Reshaping a nanobody's interface with an HxlR family regulator

The target, an HxlR family transcriptional regulator from Bacteroidota: MKELKSSCPINQYLEVFGDKWTLLIIRDIMFDGKRYFNEIRESDEKIASNILTDRLNKLEESGIVIKTKDAKHKQKNIYTLTQTGINLMPIMIAMSLWSLNHRKVSEKDRAHVSELVKGGKELQDKMSAVLLKEYEAISKK

The starting nanobody: QLQLVESGGGLVQAGGSMRLSCAASRNTDNLHVGWHRQAPGKQRELVAKILIDRTNYADSVKGRFTISRDNTKNTVYLQMNSLKVEDTAVYYCAAGPFSSSWDYWGQGTQVTVSS

Predicted starting complex, target first:
Amino acid sequence: MKELKSSCPINQYLEVFGDKWTLLIIRDIMFDGKRYFNEIRESDEKIASNILTDRLNKLEESGIVIKTKDAKHKQKNIYTLTQTGINLMPIMIAMSLWSLNHRKVSEKDRAHVSELVKGGKELQDKMSAVLLKEYEAISKK
Amino acid sequence: QLQLVESGGGLVQAGGSMRLSCAASRNTDNLHVGWHRQAPGKQRELVAKILIDRTNYADSVKGRFTISRDNTKNTVYLQMNSLKVEDTAVYYCAAGPFSSSWDYWGQGTQVTVSS
Repeated sequence: MKELKSSCPINQYLEVFGDKWTLLIIRDIMFDGKRYFNEIRESDEKIASNILTDRLNKLEESGIVIKTKDAKHKQKNIYTLTQTGINLMPIMIAMSLWSLNHRKVSEKDRAHVSELVKGGKELQDKMSAVLLKEYEAISKK
Repeated sequence: QLQLVESGGGLVQAGGSMRLSCAASRNTDNLHVGWHRQAPGKQRELVAKILIDRTNYADSVKGRFTISRDNTKNTVYLQMNSLKVEDTAVYYCAAGPFSSSWDYWGQGTQVTVSS
């Protein structure tokens, strides 16, 4: 029998994203242009391979990430965001803005988030459209 | 991994024009793509960058250089007009996440402007 802590929307979000790694993986794909396992593993936070494998599998099962074979490198998988995953963009930006206001953030990282915030909804929509086009190309077999 | 390959460099007389190309192995629309240059004995400097359709230029090249992209070819261009001897440098294509984080680099292409 499946046990649920609650149906609270915040808790439903935590059931998917309530660890230290999952949103960083999404950041790497959404904002940092990373698509391959080794690119994500090489991020500054240095996620262990077994944890990365587990979190990518859970993201795929949750319909947030899709895994496809690289046409040029058949031994490598390409990880991209689904529409459900792309819809996280406003949340990721809001979290980053909170950190700018309440946490110590390096000048480099402050500049990153500030550019994204200054671009506003117009920039977000254009970036989301790029990700959606990529996803639609993959999902049309 | 994302690969970047520059082409289009060479010798040109002052006042002339040249177009550099940066071909990417996959789509880079959500990354900054930038042209950097390094003259002999100087630090590498950002010349121009593009994210989506937003462009930014160093003061030394404003009005003379134009960065653009052709998304159907995964290629970013640097059109350089009214070239000066001081534009002589190795030009590098780079890509990275927002702002000044440049994770991927090409091997560079030499541009030489003769008087």

The site is largely helical. One stretch of the target supplies F31 among charged residues such as R27, D32 and E39, while another runs from K108 through H112 and E115 to a greasy patch of L123, M127 and V130 beside K126. Both chains are numbered sequentially, without an antibody scheme. Every structure and outcome here is computed, and none has been measured.

1. R26I/S99D is expected to weaken the complex relative to the start. Binder R26, in CDR1, forms a salt bridge with target E39 and a hydrogen bond to the G33 backbone, while the backbone of S99, in CDR3, bonds to target E115. The mutant cannot be placed reliably, though isoleucine could make neither of arginine's polar links.

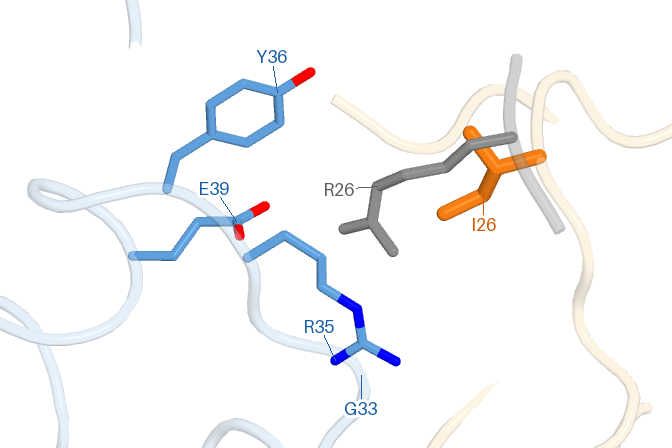
R26I, with the old side chain gray, the new one orange and target G33, R35, Y36 and E39 blue. In every panel, a dashed line is a polar contact in that particular model; the text goes by what most predictions agree on, which may be fewer bonds.

2. Against the start, still the best design so far, D29F likely loses on binding. Binder D29 in CDR1 rests against target V130. Phenylalanine might seem a natural partner for valine, but no trustworthy pose emerges to explain the loss.

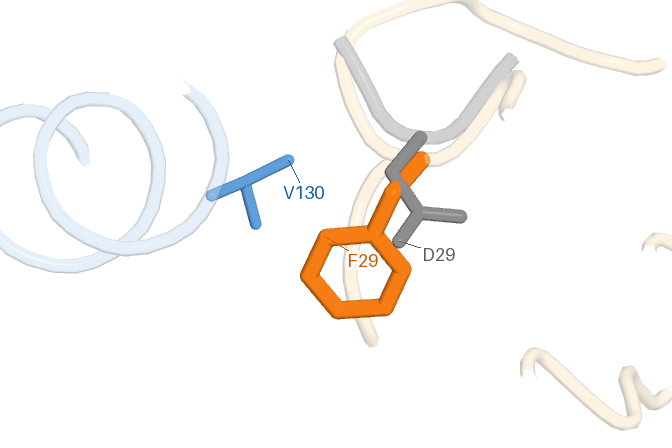
D29F beside target V130.

3. With N30D/H32W, predicted binding comes out weaker. In CDR1, N30 bonds to the backbone of target M127, and H32 to target E115. The mutant's placement is uncertain, and either the loss of asparagine's hydrogen bond donor or tryptophan's bulk could be responsible.

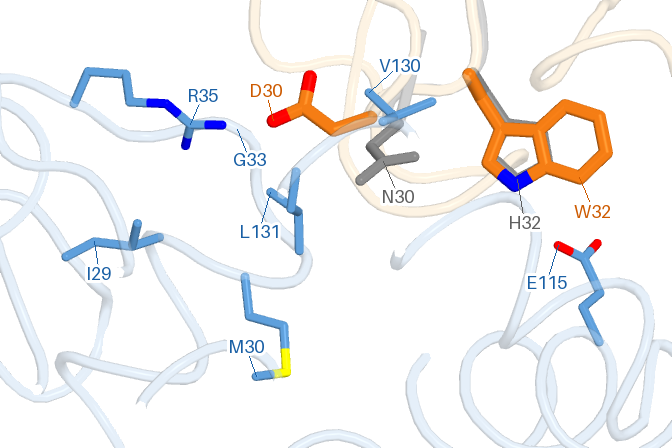
N30D/H32W laid onto the earlier pose, with target residues including M30, E115 and V130.

4. F98W/Y104N is expected to strengthen the complex, and both CDR3 swaps carry forward. Binder W98 keeps phenylalanine's contacts with target H112 and L116, reaches F31 and adds a hydrogen bond to H112. Binder Y104 only grazes target K34 and E39, and N104 has no lasting partner. The larger ring is the plausible cause, but it is not tested alone.

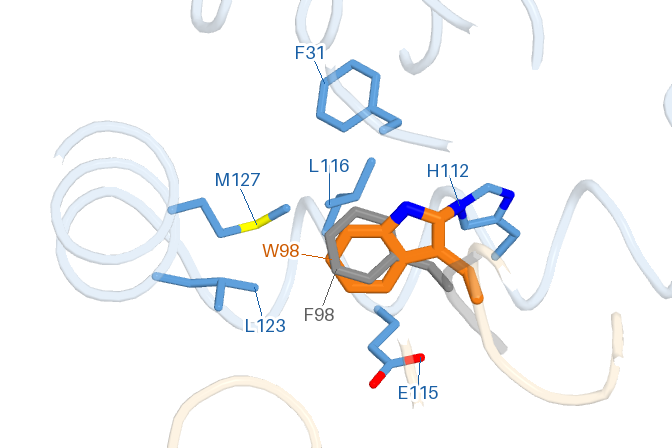
F98W among target residues including F31, H112 and L116.

5. Against the new best design, D53T/S100Y likely loses by a wide margin. Threonine removes the charge that pairs D53, in CDR2, with target K126, and tyrosine adds bulk where binder S100 brushes target K108. With no dependable pose, the two effects cannot be separated.

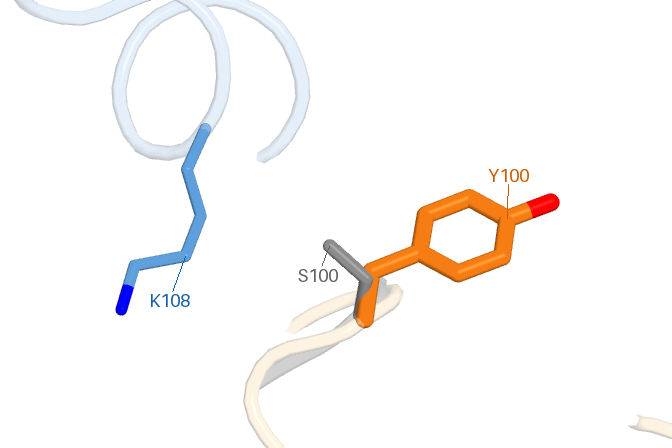
S100Y laid onto the earlier pose, with target K108.

6. With N30D/P97Y, modelled binding comes out far weaker. Binder N30 lies against target M127 and V130, and P97 in CDR3 against target D32. The mutant has no convincing placement, so the blame stays open, although N30D has now appeared in two losses.

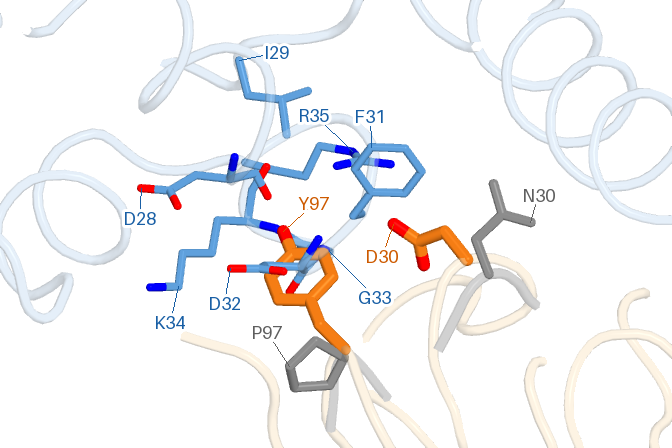
N30D/P97Y laid onto the earlier pose, with target residues including F31, D32 and R35.

7. P97F/S101Y is expected to strengthen the complex, and both swaps are kept. Binder F97 trades proline's contact with target D32 for F31, L116 and M127, hydrophobic company that suits an aromatic ring. Binder Y101 leans on target H112, where serine merely skimmed K108. Nearby, binder W98 reaches target R27, and binder S99 bonds to target D32.

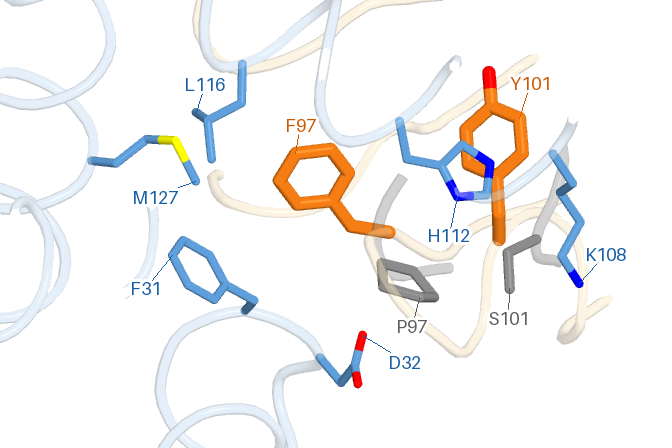
P97F/S101Y with target residues including F31, H112, L116 and M127.

8. Against the best design so far, the reversal F97P likely loses on binding. Proline leaves the hydrophobic residues and returns to target D32, and binder S100 loses its hydrogen bond to that aspartate. Since binder Y101 stays in place, this isolates a contribution from F97.

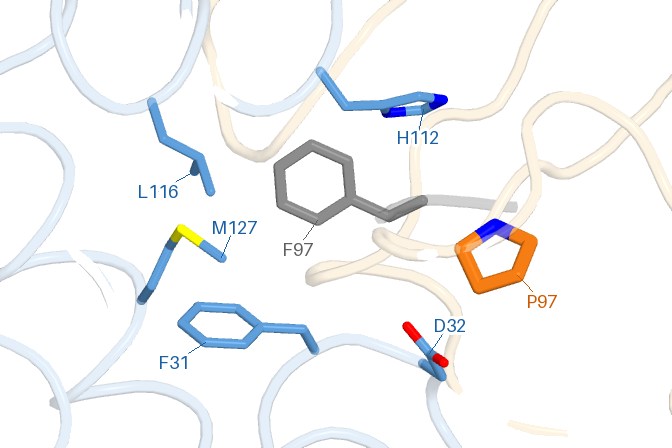
F97P with target F31, D32, H112, L116 and M127.

9. With D53Q/S100H, predicted binding comes out far weaker. Binder Q53 reduces the salt bridge with target K126 to a neutral hydrogen bond, and H100 gives up serine's bond to target D32 to lie against D44. Binder F97 also slips off target L116 and M127. Either swap could be at fault.

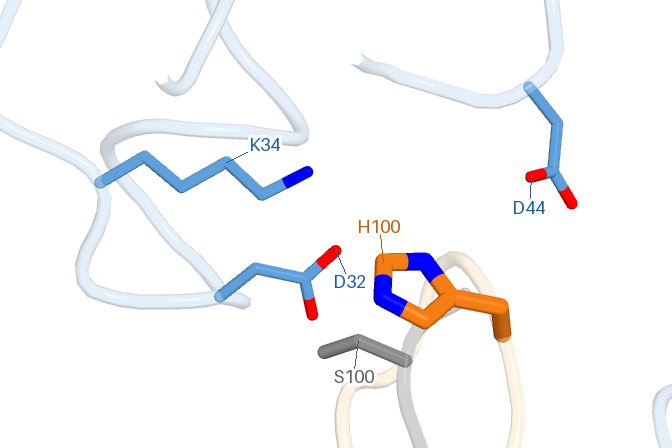
S100H with target D32, K34 and D44.

10. N30Y/K49T is expected to leave binding about unchanged, and is not kept. Binder Y30 loses the bond to target M127's backbone, but bonds to R35 and touches G33, V130 and L131. In CDR2, T49 drops lysine's faint contact with target E115. That glutamate gains a salt bridge from binder R54 and loses a bond from binder H32, so gains and losses may cancel.

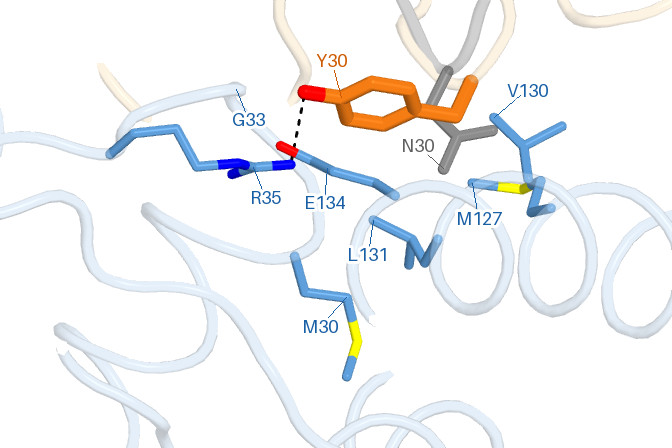
N30Y with target residues including R35, M127, V130 and L131.

11. Against the best design so far, R54Q/Y101H likely loses on binding. Position 54 in CDR2 touches target L123 with either side chain, but binder H101 fails to hold tyrosine's contact with target H112. The smaller ring, the lost charge or both may matter.

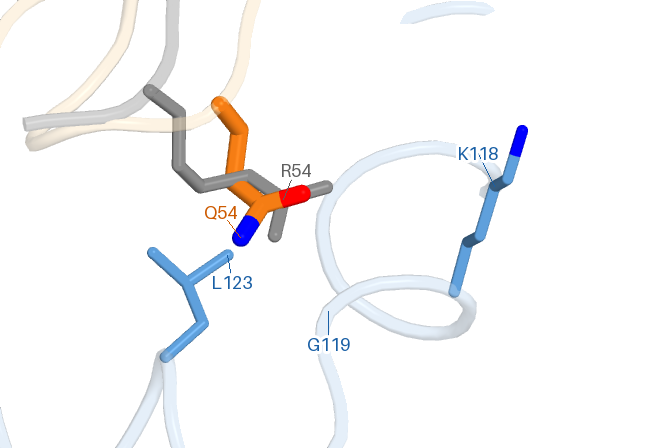
R54Q with target K118, G119 and L123.

12. With D53S, computed binding comes out far weaker. Short, neutral serine hardly reaches target K126, and the salt bridge disappears. Binder H32 also lets go of target E115, and binder F97 of target L116 and M127. This lone swap suggests that the charge pair steadies the wider interface.

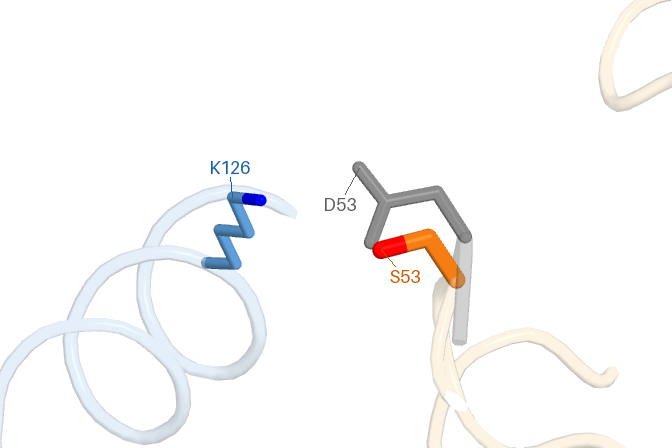
D53S beside target K126.

13. L51N is expected to weaken the complex greatly. Binder L51 in CDR2 makes only glancing contact with target L123, yet the polar replacement leaves no reliable pose. So light a contact does not explain the loss; perhaps leucine supports the loop's shape.

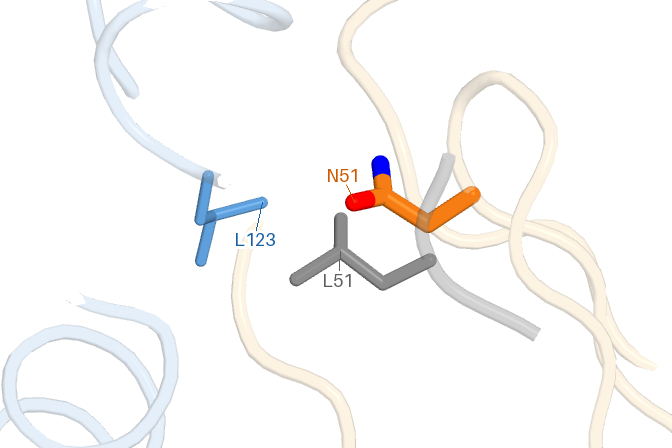
L51N beside target L123.

14. Against the best design so far, S99A likely loses on binding. Binder S99 bonds to target D32 through both backbone and side chain, and alanine keeps only the backbone link. Binder S100 loses its bond to D32 too, suggesting that the hydroxyl helps organize this part of CDR3.

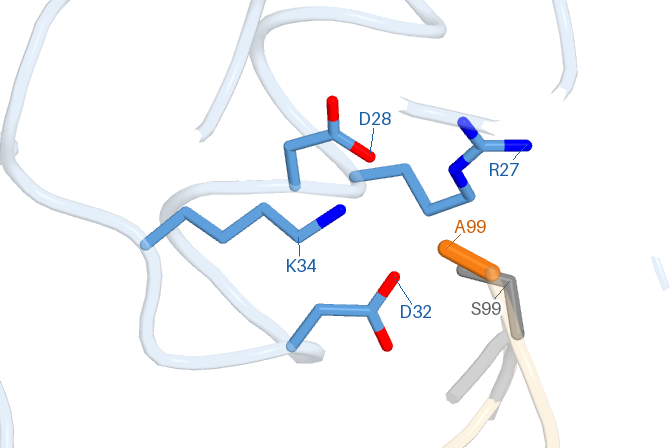
S99A with target R27, D28, D32 and K34.

15. With W102K, predicted binding comes out far stronger, and the swap carries forward. Neither side chain at this CDR3 position touches the target steadily, so the effect is presumably indirect, perhaps through loop shape. Binder R54 gains a salt bridge with target E115 as binder H32 shifts to target H112, and binder F97 exchanges target M127 for D32. Binder S99 now bonds to target D109, and binder S100 to target R27, D44 and E45.

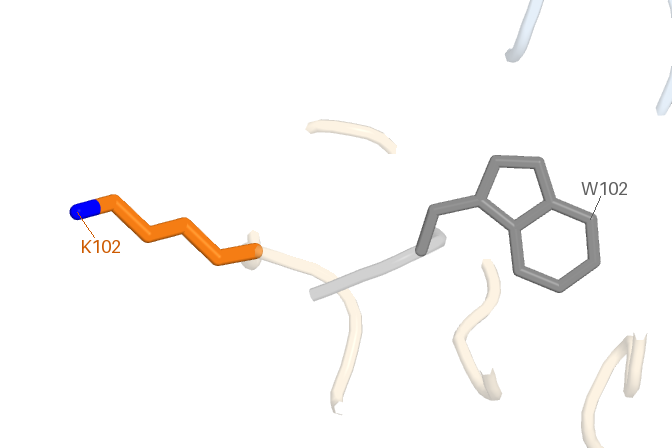
W102K, with the old binder laid onto the new pose and no target residue close enough to draw.

16. N30W/S99H is expected to weaken this new complex greatly. Binder W30 spreads across target R35, M127, V130 and L131, and bonds to the backbone of target M30 instead of M127. Binder H99 loses serine's bonds to target D109 and scarcely meets D32. Since a large ring at position 30 is tolerated in mutant 10, S99H is the likelier culprit, though it is not isolated.

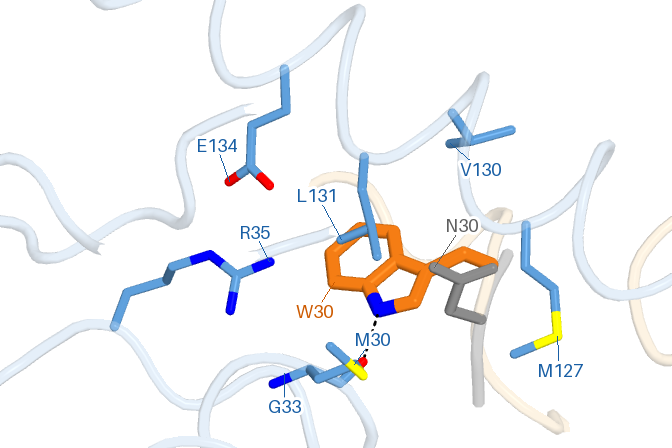
N30W with target residues including M30, R35, M127 and L131.

17. Against the best design so far, D53Q/S100K likely loses heavily. Binder Q53 retains only a trace of contact with target K126. Binder K100 abandons serine's bonds to target R27, D44 and E45 for a slight brush with D109, which binder S99 releases. Both loops lose polar links, so neither swap takes sole blame.

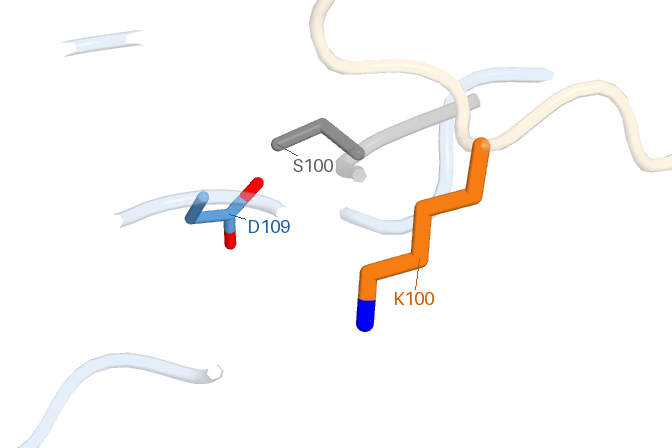
S100K with target D109, the old binder laid onto the new pose.

18. With W98K, modelled binding comes out far weaker. Binder W98 nestles among target R27, F31, D32, S96, D109, V113 and L116. Lysine keeps the D109 contact but brings a positive charge close to R27, and the neighboring binder serines lose hydrogen bonds. Lost packing and repulsion probably both contribute.

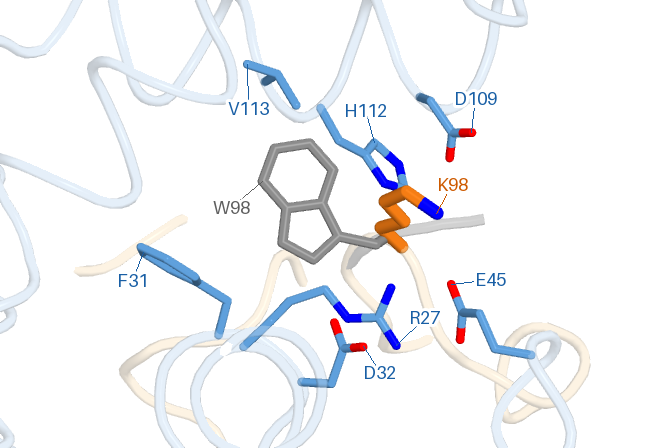
W98K with target residues including R27, F31, D109 and V113.

The best design overall is mutant 15, which carries P97F/F98W/S101Y/W102K/Y104N and is predicted to bind far better than the start, with a confidently modelled interface.

Its sequence: QLQLVESGGGLVQAGGSMRLSCAASRNTDNLHVGWHRQAPGKQRELVAKILIDRTNYADSVKGRFTISRDNTKNTVYLQMNSLKVEDTAVYYCAAGFWSSYKDNWGQGTQVTVSS

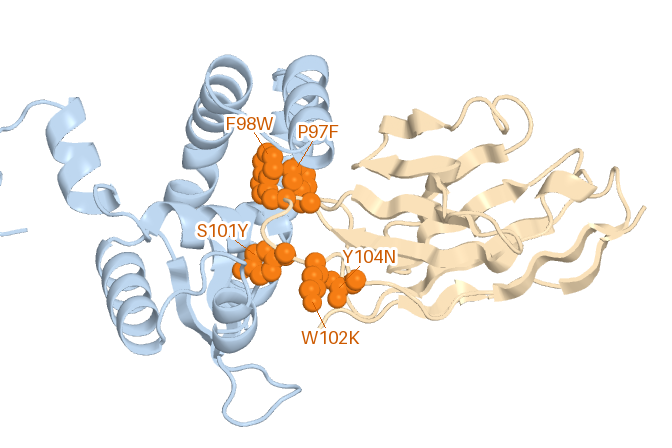
The final complex, with the target pale blue, the binder pale orange and side chains that differ from the start as orange spheres.

The predictions favor an aromatic core in CDR3, with binder F97 and W98 against target F31 and L116. Next to it they favor small hydrogen bonding residues: binder S99 facing target D109, and binder S100 facing target R27, D44 and E45. Binder Y101 ends up bonding to target D28 and the backbone of E39 and I40, although its contribution is never isolated. At binder position 102, lysine is strongly preferred to tryptophan despite making no steady contact.

In CDR2, the predictions favor a negative charge at 53 opposite target K126, and leucine at 51 beside target L123 and M127. In CDR1, the best design retains R26 against target E39 and N30 against target M127, though tyrosine at 30 ties when paired with K49T. The changes to avoid on this evidence are neutralizing binder D53, making L51 polar, returning F97 to proline, putting lysine at 98 and removing the hydroxyl at 99. Larger side chains at 99 or 100 also look risky, though they appear only alongside other swaps.